How does a nanobody grip a site made almost entirely of loops, where greasy side chains lie among charges and exposed backbone? It has to cover the nonpolar patches without stranding polar groups that would otherwise bond to water. The target here is an endonuclease/exonuclease/phosphatase family protein from Paenibacillaceae.

Target sequence: MNVITMTFNLRVNVDSDGSNAWPHRKHRAAAVITDASPDLFGTQEGSGAMLRDLDEALPEYGRIGTGRMGQGDRDGEHCAIYYKQADFSILQEGQFWLSETPEKPGSLGWDGSYPRICTWGLFQSTKDTGVRFYVVNTHFDHMGAVARQESAKLILDHIQRLRKEEALPVILMGDLNAGPGEAEIAILREALQDAYELLDEPAGRTFHDFKGGLEGEPIDYIFTTHDVEMVETIIYRDTYDGAYPSDHYPVSMKWRAASV

Starting nanobody: EVQLVESGGGLVQPGGSLRLSCAASGFTIRNTSMAWFRQAPGKEREFVAESTWDGPTHYGASVVGRFTMSRDDSKNTVYLQMNSLRAEDTAVYYCAANIASGLGVFKVYWGQGTLVTVSS

Here is the predicted structure of the unmutated complex.
């Protein structure tokens, strides 16, 4: 079966964004998701309040994940994973912090400036129960280069542990706050497939500061384990009523899931 | 050209106070995440404080309650007020800025650092 997974940094709700603040663009964020119709999507920078707005706008989706600030955080930024509730069941879910102590809620990692989380789930198709896969969503630290590199290693280690329990496809997505030439991206690319390999041209920017444009380099990525058949990568650059859904472009990858 | 110049370091006794300054040029701090980091001899660089331009300031666990970061957009300067200083606060203190490149990526710029020594 074909599965579409999407990563989407929603841009946090701040008043200084003016006419681009979340209350003015939440309908555009929902519209690009509806138009893309992903089976699953990962969000970054969505507060609890923002995600409740998306829940109302997108009732066909359920979600997993909690906020990054501590145990049971409902209000802070999430790395949520949304999924079409009619098409997928959750068999397992978890969340860890990108730090030296991943099990300690709210822990700050290495030279990072914020607690950073990685949310993951084991999903099963309701239409073909032999189709199962892991989805992993994260948001790397913007200040700490060591934190980003160590986070890449930690996530790869976690993926290896998941696959030892059950050797299933893994889709990793997120805002990695790094261009393709950075060490943390090289670490991931050495172990995983990069969805941008499907593009005939360079991906270009994914952070566009509400200004659009094609030139530059991405900081939002989708990676997969090598048992994933990647089919198509799309970067969503459309406007809605002349304005963007976020200061990042959403990125999706269609892939072919096999029954096991 | 982006530059960050820290000042205000020096020798201080335990329990004392210092105020560090970081003068920025080549960009405006008004729309920029600004941070303080420190590096003690033989140790890795440690997060101290960050002020996002539109959010609350947050602090590393080792300094919360003792240190206060502030910004003055009109002077393009950030500050670190350090109170109740301890010997373990001895380090070179660095100012940092996370600046959008205009090509879809960010780059972190660092100052040269200012030395703080807490010793009797």
């Amino acid at each position: 079966m074909n599965v579409i997974t999407m990563t989407f940094n929603l841009r946090v709700n701040v008043d200084s964004d003016g006419s681009n603040a979340w209350p003015h663009r939440k309908h555009r964020a929902a519209a690009v998701i509806t138009d893309a119709s992903p089976d699953l999507f990962g969000t970054q920078e969505g507060s609890g309040a923002m995600l409740r707005d998306l829940d109302e706008a997108l009732p066909e989706y359920g979600r997993i994940g909690t906020g990054r600030m501590g145990q049971g955080d409902r209000d802070g930024e999430h790395c949520a994973i949304y999924y079409k509730q009619a098409d997928f069941s959750i068999l397992q879910e978890g969340q860890f912090w990108l730090s030296e102590t991943p099990e300690k809620p709210g822990s700050l990692g290495w030279d990072g400036s914020y607690p950073r989380i990685c949310t993951w789930g084991l999903f099963q198709s309701t239409k073909d129960t032999g189709v199962r896969f892991y989805v992993v969503n994260t948001h790397f630290d913007h200040m700490g280069a060591v934190a980003r590199q160590e986070s890449a290693k930690l996530i790869l280690d976690h993926i290896q542990r998941l696959r030892k329990e059950e050797a299933l496809p893994v889709i990793l997505m997120g805002d990695l706050n790094a261009g393709p030439g950075e060490a943390e991206i090289a670490i991931l690319r050495e172990a995983l497939q990069d969805a941008y390999e499907l593009l005939d041209e360079p991906a270009g920017r994914t952070f566009h500061d509400f200004k659009g444009g094609l030139e530059g380099e991405p900081i939002d990525y989708i990676f997969t384990t090598h048992d994933v058949e990647m089919v198509e990568t799309i970067i969503y650059r459309d406007t809605y009523d002349g304005a963007y859904p976020s200061d990042h472009y959403p990125v999706s990858m269609k892939w072919r899931a096999a029954s096991v | 050209e982006v530059q960050l110049v820290e000042s205000g370091g020096g020798l201080v006794q335990p329990g004392g106070s210092l105020r560090l300054s970081c003068a920025a040029s080549g960009f405006t701090i008004r729309n920029t995440s600004m941070a303080w980091f420190r590096q003690a001899p033989g140790k890795e660089r440690e997060f101290v404080a960050e002020s996002t331009w539109d959010g609350p300031t947050h602090y590393g666990a080792s300094v919360v309650g003792r240190f206060t970061m502030s910004r003055d957009d009109s002077k393009n300067t950030v500050y670190l007020q350090m109170n109740s200083l301890r010997a373990e606060d001895t380090a070179v203190y660095y100012c940092a800025a996370n600046i959008a490149s205009g090509l879809g990526v960010f780059k972190v710029y660092w100052g040269q650092g200012t030395l703080v020594t807490v010793s009797s």

Every structure below, like every gain, loss or tie, comes from computation rather than measurement. Numbering runs sequentially along each chain, not by an antibody scheme. Each trial mutates the binder's best design so far, the incumbent.

What happens with T52→N + D54→Y in CDR2? The pair outperforms the starting design in silico and becomes the incumbent. T52 only grazes the target's Y114, whereas N52 hydrogen-bonds to it. D54 rests on the target's V14, while Y54 covers V12 too. An amide suits a polar partner and a ring suits valines, so either mutation could be responsible.

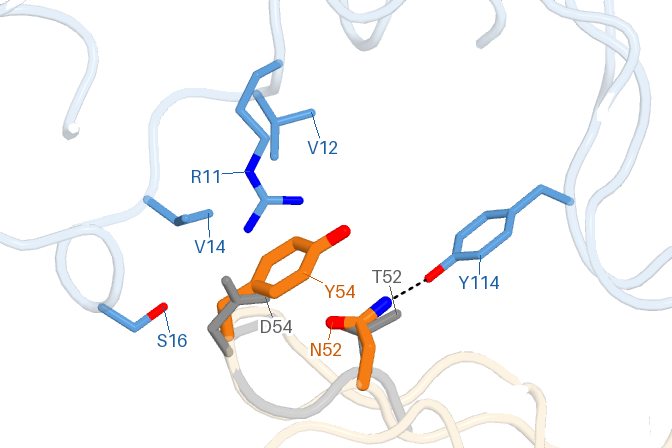
T52→N + D54→Y near the target's V12, V14 and Y114, with old side chains gray, new ones orange and target residues blue. Throughout, dashed lines are the polar contacts of just the one model drawn; the text follows the consensus of the predictions, so the two can differ.

How does N52→D + W53→Y fare in the same loop? It ties by the score, so the incumbent stays. D52 keeps the hydrogen bond to the target's Y114 and adds some packing, while Y53, like the tryptophan, only brushes the target's R11 and S16. Similar contacts plausibly explain the similar result.

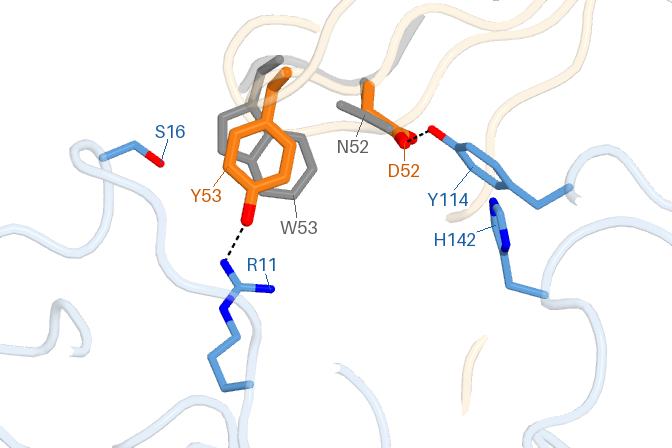
N52→D + W53→Y beside the target's R11, S16, Y114 and H142.

What about S33→D in CDR1 + L103→P in CDR3? This variant underperforms badly in silico, and no reliable pose emerges. In the incumbent, S33 skims the target's H142, and L103 lies against its E215 and G216 while bonding backbone to backbone with E217. Proline has no backbone NH and might disrupt that pairing, though the aspartate could equally be at fault.

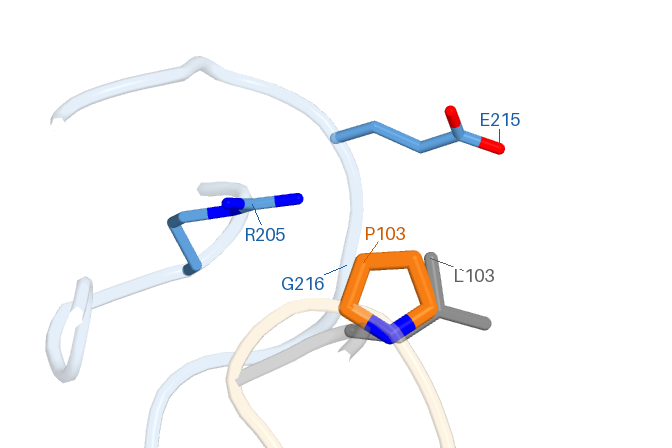
L103→P with the target's R205, E215 and G216.

Where does A35→F + Y54→S + V108→T lead? To a design far inferior by the score, with no dependable placement. The binder's A35 in CDR1 sits at the edge of the target's M143, and V108 in CDR3 packs against it. Phenylalanine may crowd that spot and threonine makes it more polar, while serine removes the ring covering the target's valines. These effects cannot be separated.

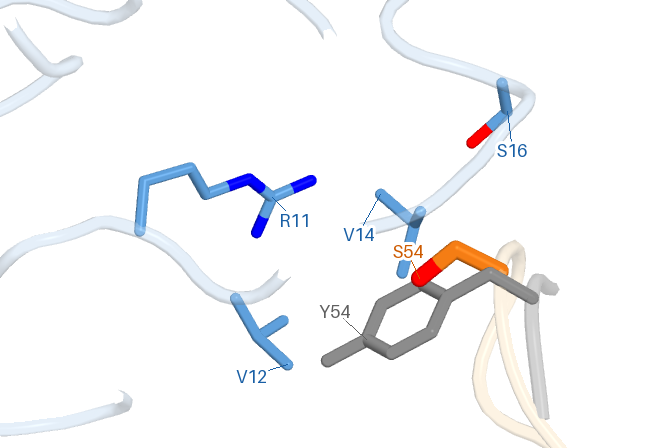
Y54→S with the target's R11, V12, V14 and S16.

What follows from N52→V + A96→Q, the latter in CDR3? The result falls far below the incumbent in silico, and its pose is uncertain. Valine's side chain cannot reproduce the hydrogen bond to the target's Y114. A96 lightly touches the target's M143, where a longer, polar glutamine may fit poorly.

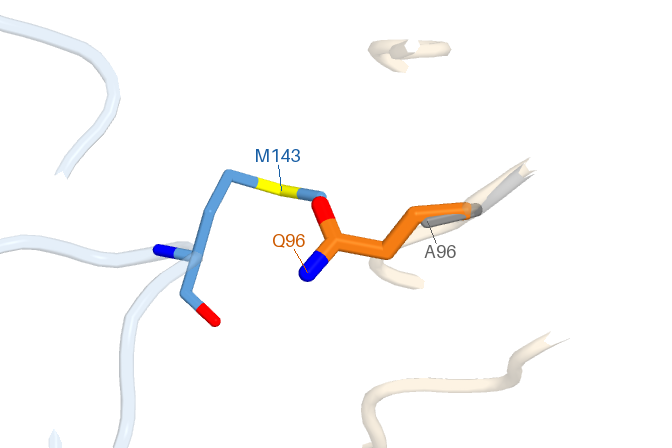
A96→Q near the target's M143, with the variant laid onto the earlier design's pose.

How does S33→R + W53→Y + N98→A compare? It is greatly inferior by the score. R33 packs against the target's H142 but brings positive charge close to its R11, to which Y53 now hydrogen-bonds. In CDR3, N98 touches the target's H142 and M143, but A98 reaches only M143, and the binder's F106 loses the target's I219. Since Y53 was tolerated earlier, charge repulsion and lost packing are the likelier causes.

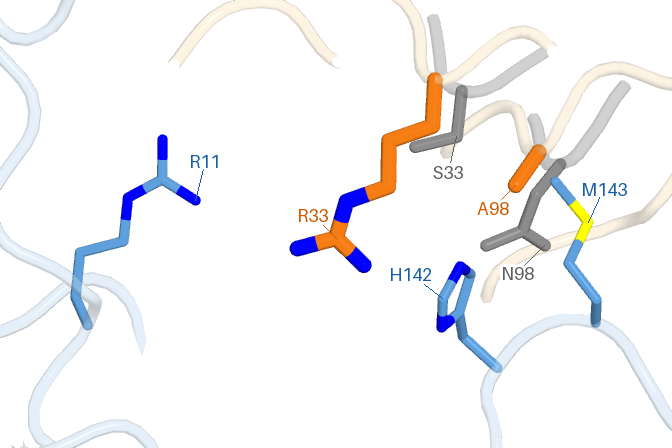
S33→R + N98→A among the target's R11, H142 and M143.

What does N31→R in CDR1 + L103→R do? It outperforms the incumbent in silico and replaces it. N31 has no consistent partner, whereas R31 just reaches the target's S16. R103 gives up leucine's packing against the target's E215 but retains G216 and the backbone bond to E217. Positive charge may suit those nearby glutamates, but no salt bridge appears, and the contacts do not really explain the gain.

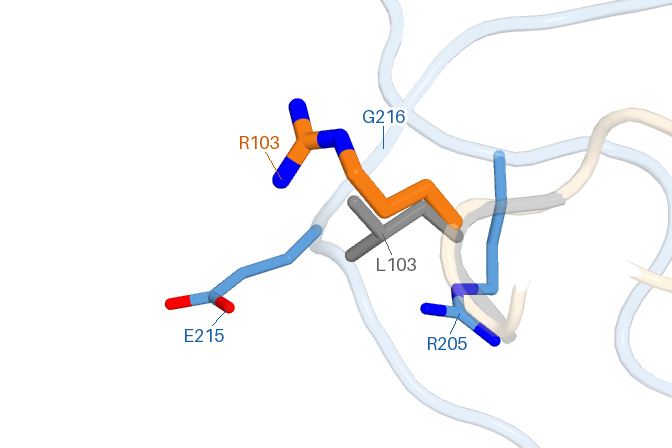
L103→R alongside the target's R205, E215 and G216.

And N52→S + Y54→D? By the score, this pair is far inferior. The shorter S52 loses the hydrogen bond to the target's Y114. D54 forms a salt bridge with the target's R11, but it uncovers V12 and approaches the like-charged D17. Elsewhere, the binder's F37 and F106 lose the target's D111 and I219, respectively. A new salt bridge apparently cannot make up for all this.

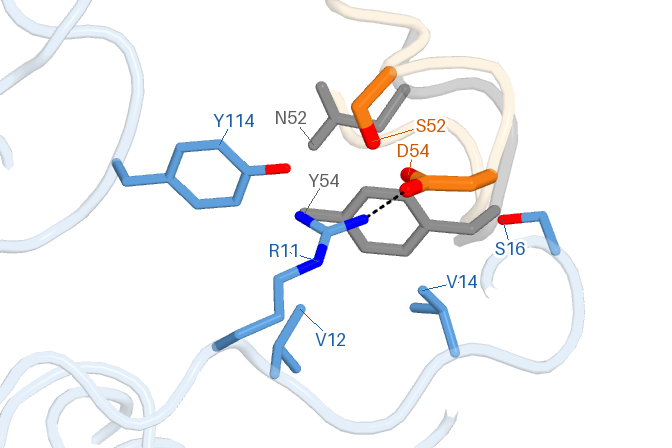
N52→S + Y54→D facing the target's R11, V12, V14, S16 and Y114.

What comes of H58→M in CDR2 + V105→T in CDR3? The design performs about the same in silico, and neither mutation is kept. H58 hydrogen-bonds to the target's Y114 and S113 backbone, while M58 instead packs against M69, Y114 and P115. T105 keeps valine's contact with the target's I219 but not E217. The binder's R31 and E50 gain packing on the target's S16 and Y114, respectively, so gains and losses may roughly cancel.

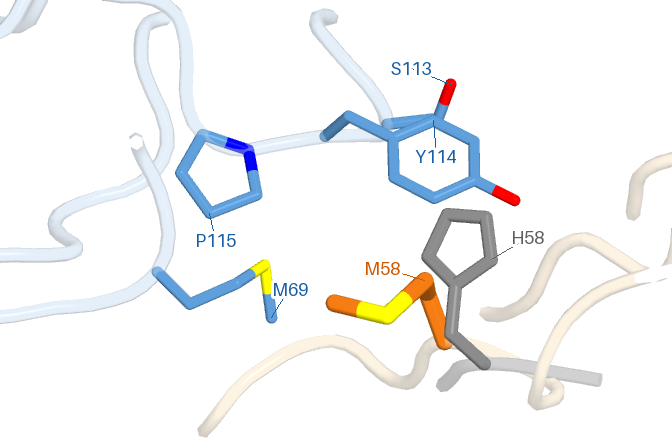
H58→M amid the target's M69, S113, Y114 and P115.

How do E50→L in CDR2 + G104→R in CDR3 turn out? They underperform severely in silico, leaving no trustworthy pose. E50 hydrogen-bonds to the target's S113 and H142, which leucine's side chain cannot do. G104 passes close to the target's R205, F207, E217 and I219, where arginine may lack room. Either mutation might be enough.

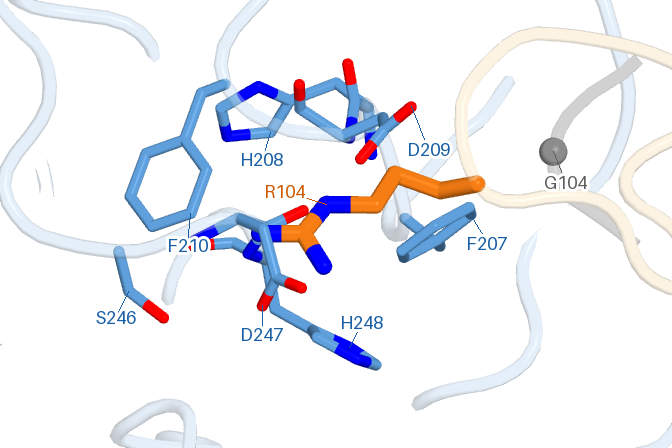
G104→R near the target's F207, H208, D209 and H248, with the variant laid onto the earlier design's pose.

Where does H58→Y + R103→H rank? It is inferior by the score, and by a wide margin. Y58 trades histidine's hydrogen bonds for packing against the target's M69, L108, Y114 and P115. H103 keeps the backbone bond to the target's E217 but loses G216. Methionine at 58 shed the same hydrogen bonds in a tie, so the ring's bulk or the loss of R103 seems a likelier cause.

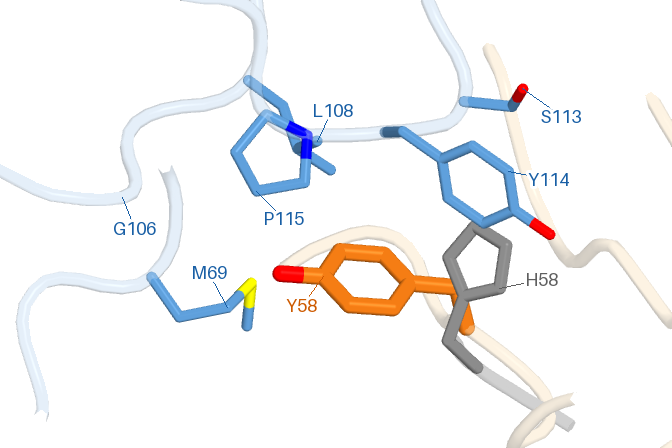
H58→Y with the target's M69, L108, S113, Y114 and P115.

What is the effect of S33→N + F106→Y? The variant underperforms heavily in silico and cannot be placed with confidence. The binder's F106 in CDR3 nestles against the target's F207 and I219, a greasy patch that may not welcome a hydroxyl. Asparagine also adds bulk beside the target's H142, so the blame remains unassigned.

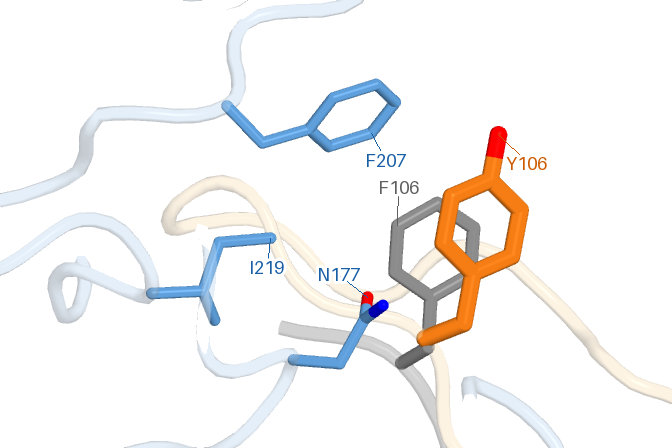
F106→Y near the target's N177, F207 and I219, with the variant laid onto the earlier design's pose.

What happens with G55→Y in CDR2 + H58→M + V105→T? The trio is superior by the score and becomes the incumbent. G55 makes no lasting contact, but Y55 hydrogen-bonds to the target's E77 and packs against E77 and Y114. M58 now rests on Y114 alone, T105 on the target's I219, and the binder's R31 gains packing on S16. Because the other two mutations only tied without it, Y55 earns the credit in this setting, probably by offering both a ring and a hydroxyl.

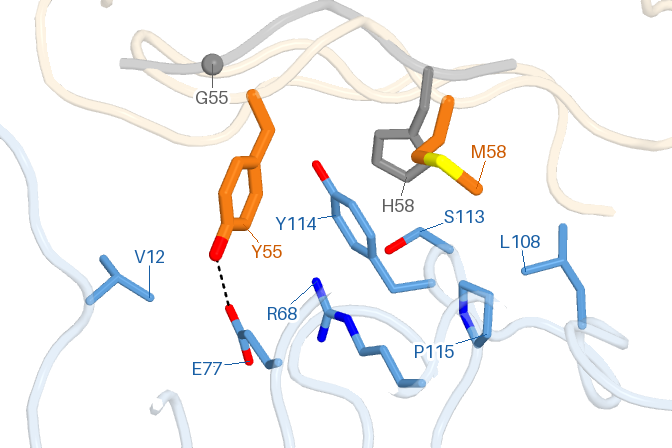
G55→Y + H58→M around the target's E77, S113, Y114 and P115.

How does R31→Y + G104→T fare? It is far inferior by the score, with no convincing pose. The incumbent's R31 packs against the target's S16 and hydrogen-bonds to its backbone, which tyrosine may not manage. Threonine adds a branched side chain near the target's F207 and E217. Both replacements of G104 accompany steep drops, suggesting a need for glycine's smallness or flexibility, though neither was tried alone.

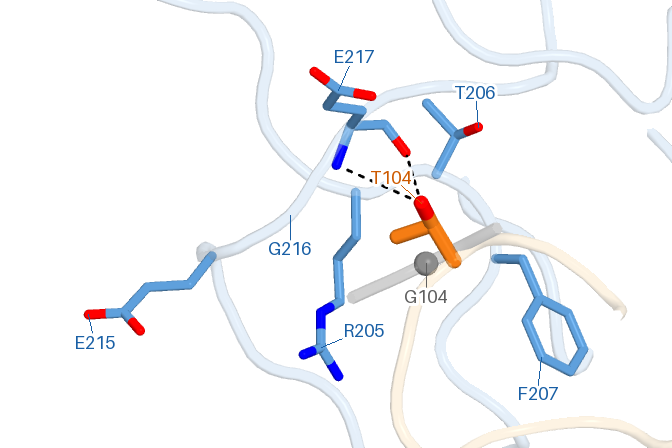
G104→T beside the target's R205, F207, G216 and E217.

The best design overall therefore carries N31→R + T52→N + D54→Y + G55→Y + H58→M + L103→R + V105→T. It far outperforms the start in silico, and its predicted interface is confident.

Final nanobody: EVQLVESGGGLVQPGGSLRLSCAASGFTIRRTSMAWFRQAPGKEREFVAESNWYYPTMYGASVVGRFTMSRDDSKNTVYLQMNSLRAEDTAVYYCAANIASGRGTFKVYWGQGTLVTVSS

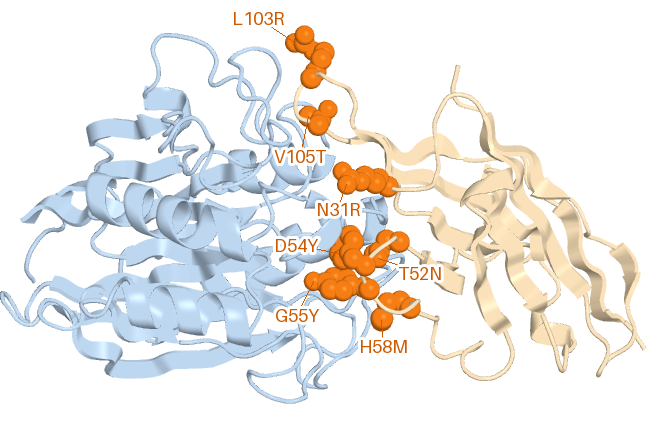
The whole final complex, with the target pale blue, the binder pale orange and side chains that differ from the start as orange spheres.

So what does this target want? In CDR2, the predictions favor tyrosine at 55 against the target's E77 and Y114, an aromatic ring at 54 over V12 and V14, asparagine or aspartate at 52 bonding to Y114, and E50 bonding to S113 and H142. Histidine or methionine serves at 58. In CDR1, they favor R31 reaching the target's S16.

In CDR3, they favor a backbone that bonds from 102 and 103 to the target's R205 and E217, with arginine at 103, glycine at 104 and phenylalanine against F207 and I219. The binder's N98, V108 and framework F37 surround the target's M143, while framework F47 covers L108 and S113.

The predictions discourage bulk at binder positions 33, 35, 96 and 104, positive charge at 33 beside the target's R11, proline at 103, a hydroxyl on F106, and giving up the hydrogen bonds at 50 and 52. Each warning rests on combined mutations, so none is established individually.